Client: A glutamate on one helix of my target, an ABM domain-containing protein from Pseudomonadota, sits against my nanobody's CDR2 loop. What surrounds it?

The target sequence is MVIEITNYYALPGSADAVLAQRRHASDIRVQLGLPPGRIFRKLEGDGPDVRWECTFESRAELERDLVARGQSEEFAQARKDMHRLLERFERHIQEAVGHLP

The starting nanobody is EVQLVESGGGLVQAGGSLRLFCAASGFTFRDYIMAWLRQAPGKRREWVAYIFYAGTKGYADSVRDRFTISRDNAKNTVSLQMNSLKPEDTAIYFCAAINILDDFNLDDEDDYAHWGQGTQVTVSS

Consultant: That is target E63, flanked by R59, A60, R64, L66 and V67. The nanobody's CDR3 reaches beyond it, to target G70, R79 and a strand bearing F89, R91 and I93. Numbering runs sequentially along each chain, with no antibody scheme. Every verdict on binding, like every structure here, is computed rather than measured.

Client: Binder F52 rests against target E63, L66 and V67. What does F52H do?

Consultant: The mutant is a poorer predicted binder. It cannot be placed reliably on the target, so contacts offer no explanation.

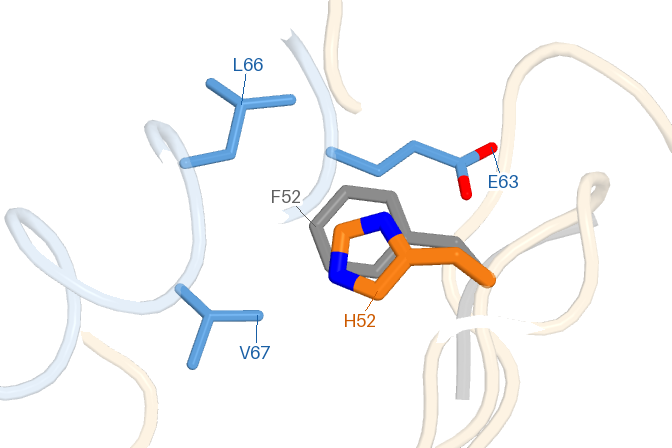
Binder F52H with target E63, L66 and V67, showing the old side chain in gray, the new one in orange and target residues in blue. The close-ups each come from a single predicted structure, whose polar contacts are dashed; only those that persist from model to model count as bonds in the text.

Client: And F52K, facing the same residues?

Consultant: Predicted binding is greatly reduced, and the binding geometry is again uncertain. A long, charged side chain may be hard to accommodate beside nonpolar target L66 and V67, even with E63 nearby.

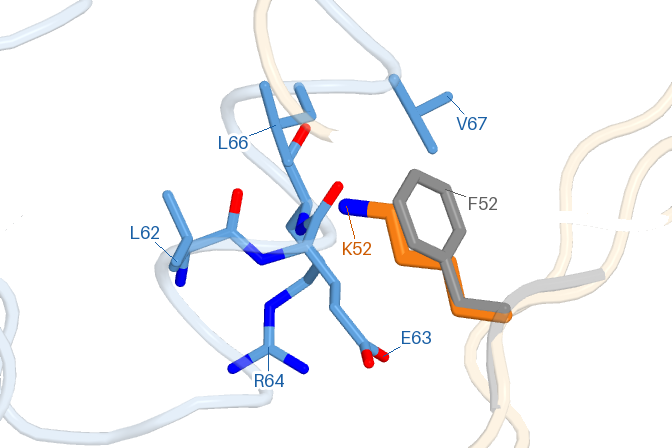
Binder F52K, overlaid on the earlier design's pose, with target E63, L66 and V67.

Client: Binder T56 hydrogen-bonds to target E63 and touches R64. How about T56N?

Consultant: Predicted binding is essentially unchanged. Asparagine keeps the E63 bond and adds one to the backbone of target A60, but leaves R64. The extra polar contact seems to bring no net benefit.

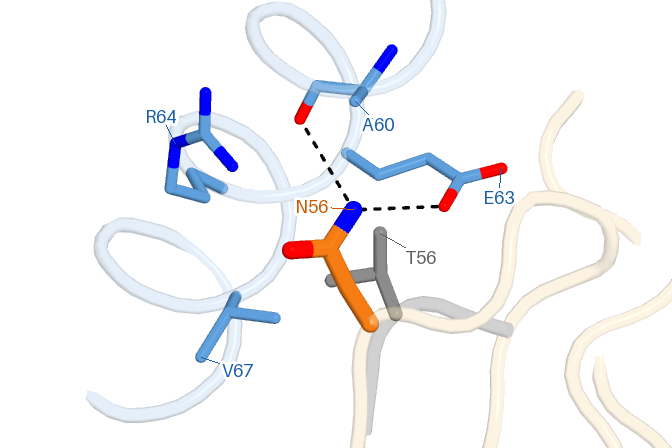
Binder T56N with target A60, E63, R64 and V67.

Client: Binder D111 has no steady contact with the target. What happens with D111W?

Consultant: It ranks about level. Tryptophan only grazes target K80, so this position is probably peripheral.

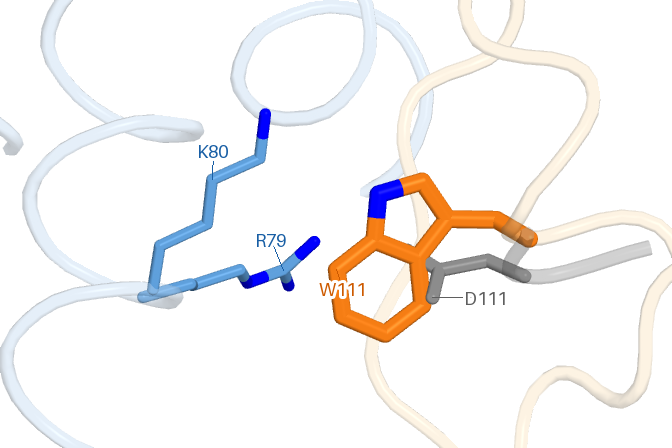
Binder D111W with target R79 and K80.

Client: What about N105W, where the binder's asparagine lies against target A76?

Consultant: The predicted effect is neutral. The ring spreads across target G70, Q71, S72, E73 and A76, but covering more of this largely polar surface apparently earns little.

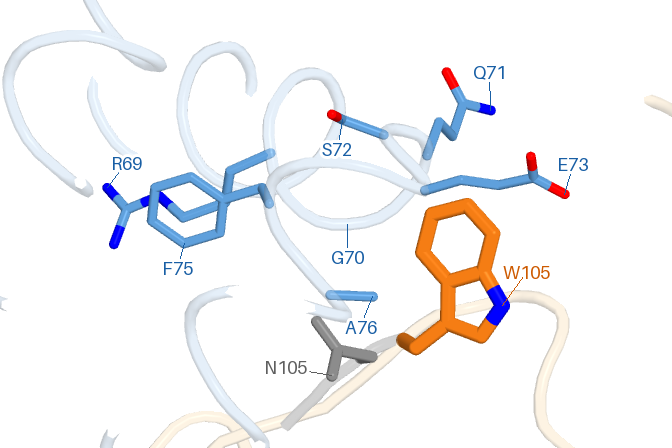
Binder N105W with target G70, Q71, S72, E73 and A76.

Client: Back at binder T56, with its bond to target E63 and contact with R64, what does T56V do?

Consultant: It is computed to be favorable, and this mutant becomes the parent sequence, the baseline for further swaps. Valine gives up the hydrogen bond but nestles against target A60, E63 and R64. Binder Y53 gains a backbone hydrogen bond to E63, and binder A54 now meets target R59 and A60. Charged residues have nonpolar stems, and a methyl in place of threonine's hydroxyl probably suits them.

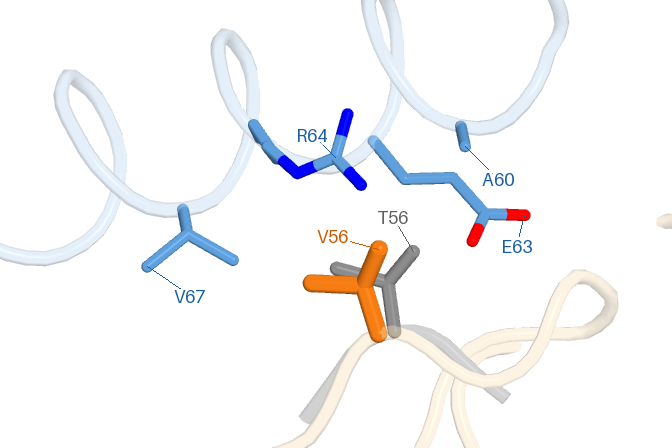
Binder T56V with target A60, E63, R64 and V67.

Client: Binder I100 touches target I93 and makes a backbone hydrogen bond to R91. How does I100L compare?

Consultant: It ranks alongside the parent sequence. Leucine keeps both contacts and also reaches target L66, so either aliphatic shape seems to fit.

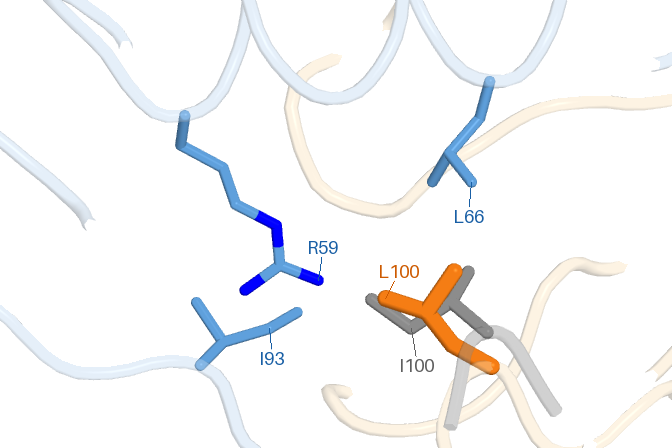
Binder I100L with target R59, L66 and I93.

Client: Binder D102 also has a backbone hydrogen bond to target R91. What about D102W?

Consultant: Predicted binding stays about the same. The bond persists, and the large ring finds no contact of its own.

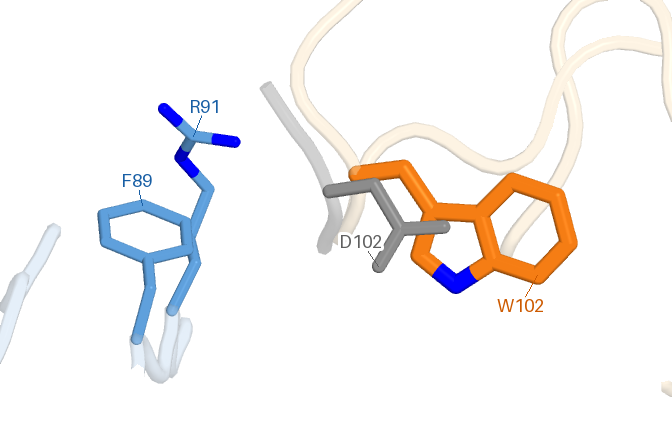
Binder D102W with target F89 and R91.

Client: Binder Y53 leans on target R59, with a backbone bond to E63. What does Y53D do?

Consultant: The swap is computed to be neutral. The backbone bond survives, though the packing on R59 goes, as does binder R30's bond to it, and aspartate sits near the like charge of E63. The backbone may matter more here than the side chain.

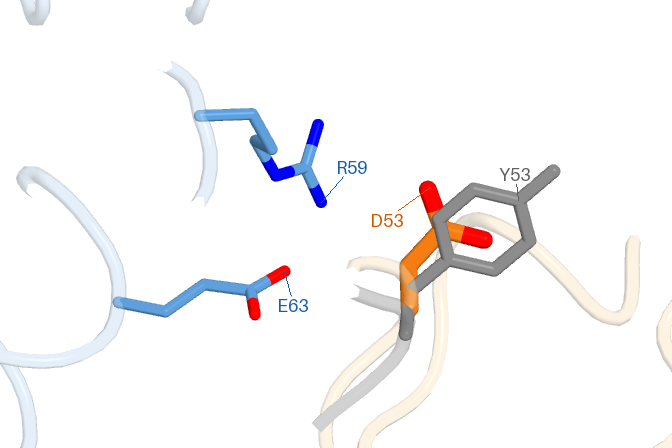
Binder Y53D with target R59 and E63.

Client: Binder A54 touches target R59 and A60, and its backbone bonds to E63. How does A54H fare?

Consultant: There is little predicted change. Histidine contacts R59 and adds a hydrogen bond to E63, while binder R30 and Y53 lose their backbone bonds to the target. The gains and losses may cancel.

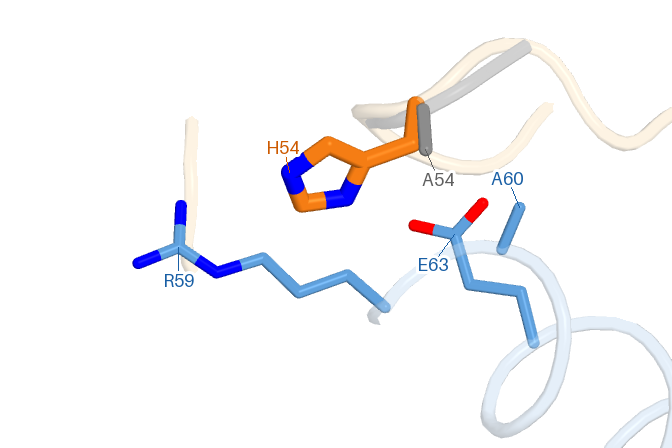
Binder A54H with target R59, A60 and E63.

Client: And L101Y? The binder's leucine lies on target R91 and I93.

Consultant: It is a comparable predicted binder. Tyrosine keeps both contacts and adds target H92, but binder I100 slips off target I93 and binder A54 off target A60. That looks like an even trade.

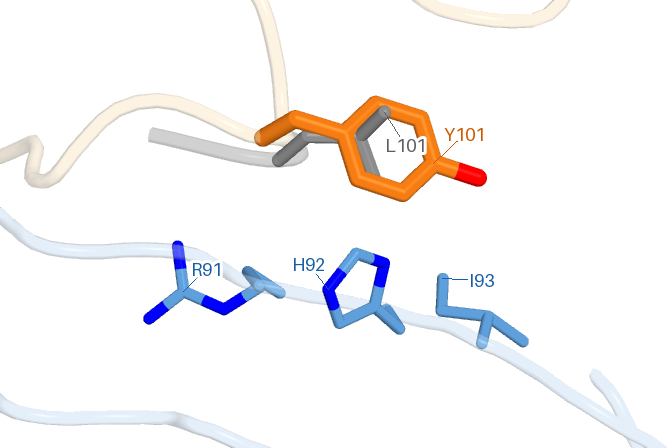
Binder L101Y with target R91, H92 and I93.

Client: Binder V56 sits against target A60, E63 and R64. What happens with V56H?

Consultant: It ranks lower than the parent sequence. Histidine exchanges A60 for target V67, and binder Y53 loses its backbone bond to E63. A bulkier, more polar ring probably seats the loop less well than valine.

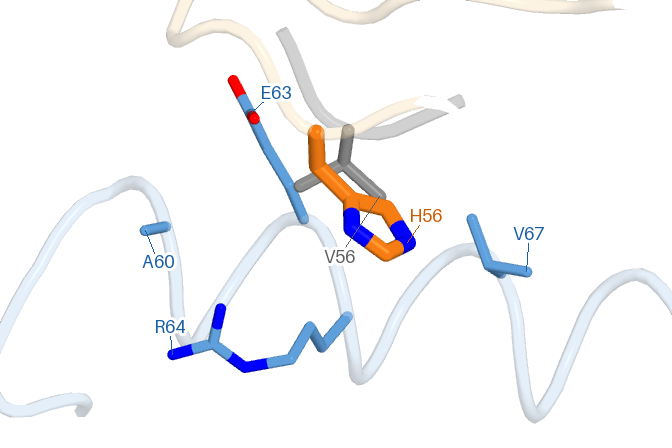
Binder V56H with target A60, E63, R64 and V67.

Client: What about A54L, at the binder alanine that meets target R59, A60 and E63?

Consultant: The predicted effect is negative. Leucine touches all three and keeps the backbone bond, but binder V56 loses contact with A60. Added bulk may disturb neighboring residues, a cost that histidine perhaps offsets with its extra hydrogen bond.

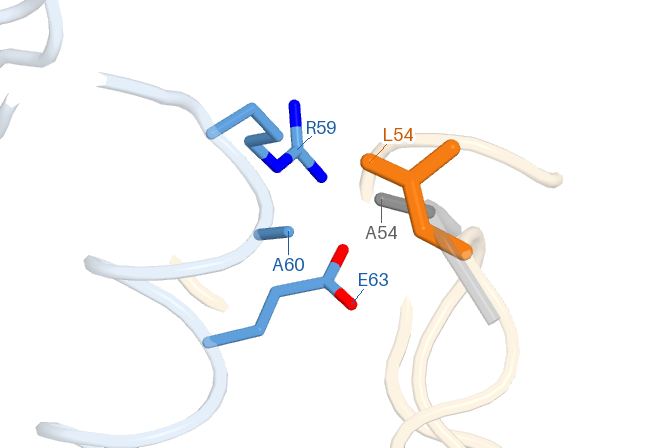
Binder A54L with target R59, A60 and E63.

Client: Returning to binder I100, beside target I93 and bonded to R91, what does I100D do?

Consultant: It is computed to be unfavorable. Aspartate keeps the backbone bond and forms a salt bridge with target R59, but abandons I93. Binder R30, D102 and D103 each lose a contact too, although binder L101 gains a backbone bond. The new charge pair apparently cannot make up for the lost nonpolar packing and the shifts around it.

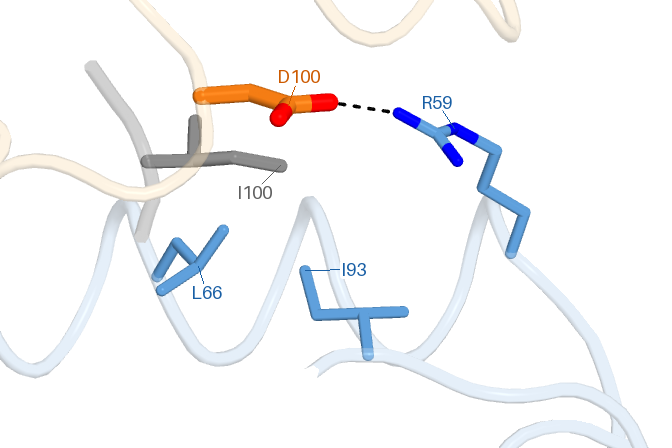
Binder I100D with target R59, L66 and I93.

Client: How about D102Q, where the binder's aspartate has only its backbone bond to target R91?

Consultant: Predicted binding is improved, and D102Q joins T56V in the parent sequence. Glutamine makes the same bond, so the contacts do not explain the gain. Removing the charge is not a sufficient reason either, since tryptophan does that too.

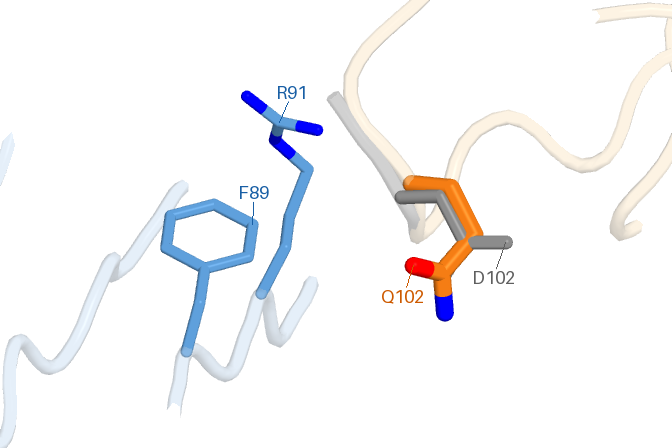
Binder D102Q with target F89 and R91.

Client: Binder F52 still rests on target E63, L66 and V67. What does F52A do?

Consultant: This mutant is a far better predicted binder and becomes the parent sequence. Alanine touches only E63, while binder N105 gains a hydrogen bond to the backbone of target G70. A small side chain may let the loops settle more comfortably against the helix. Histidine and lysine, though compared in an earlier background, fit that reading because both retain bulk while adding polarity.

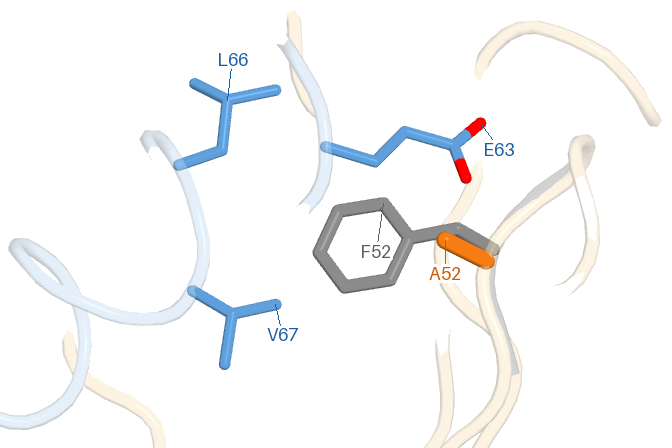
Binder F52A with target E63, L66 and V67.

Client: Binder L106 touches target Q71 and bonds to G70, backbone to backbone. What about L106F?

Consultant: Predicted binding is unchanged, so leucine stays. Phenylalanine keeps those contacts and adds packing on target V67 and G70, while binder Y50 gains a hydrogen bond to Q71. The contacts leave it unclear why this brings no benefit.

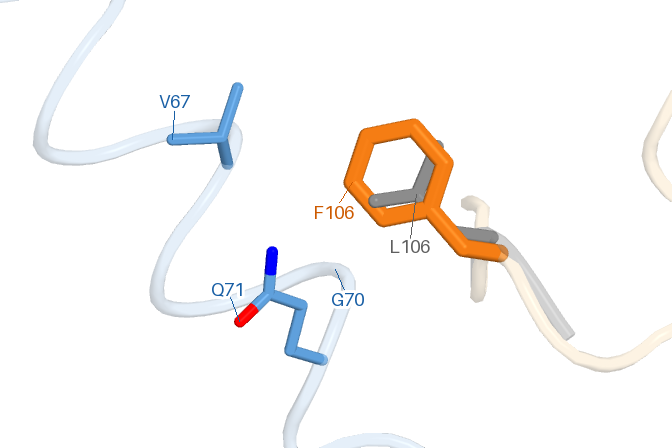
Binder L106F with target V67, G70 and Q71.

Client: Which design ranks highest overall?

Consultant: The F52A/T56V/D102Q mutant, a far better predicted binder than the starting nanobody, with a confidently modelled interface.

Its sequence is EVQLVESGGGLVQAGGSLRLFCAASGFTFRDYIMAWLRQAPGKRREWVAYIAYAGVKGYADSVRDRFTISRDNAKNTVSLQMNSLKPEDTAIYFCAAINILQDFNLDDEDDYAHWGQGTQVTVSS

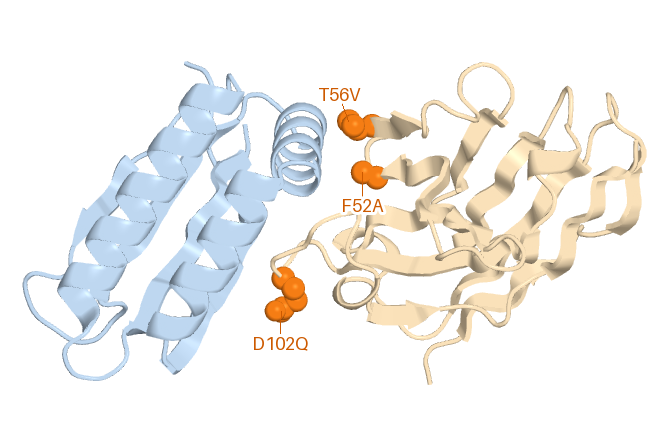
The whole final complex, with the target in pale blue, the binder in pale orange and the F52A/T56V/D102Q side chains as orange spheres.

Client: So what does this target want from a binder?

Consultant: Around target E63, the predictions favor a compact CDR2, with alanine at binder 52, valine at 56 and alanine retained at 54. The backbones of binder 53 and 54 then supply the hydrogen bonds to the glutamate.

In CDR3, they favor isoleucine or leucine at 100, against target L66 and I93, and glutamine at 102, while accepting leucine or tyrosine at 101. Binder 105 and 106 bond to the backbone of target G70 and tolerate aromatic rings without gaining from them. Binder D103 forms salt bridges with target R79 and R91, and binder F104 covers target L66 and G70, although no mutant tests those two side chains.

The predictions disfavor phenylalanine, histidine and especially lysine at binder 52, leucine at 54, histidine at 56 and aspartate at 100. On this surface they appear to reward an uncrowded nonpolar fit more than extra bulk or an added polar contact.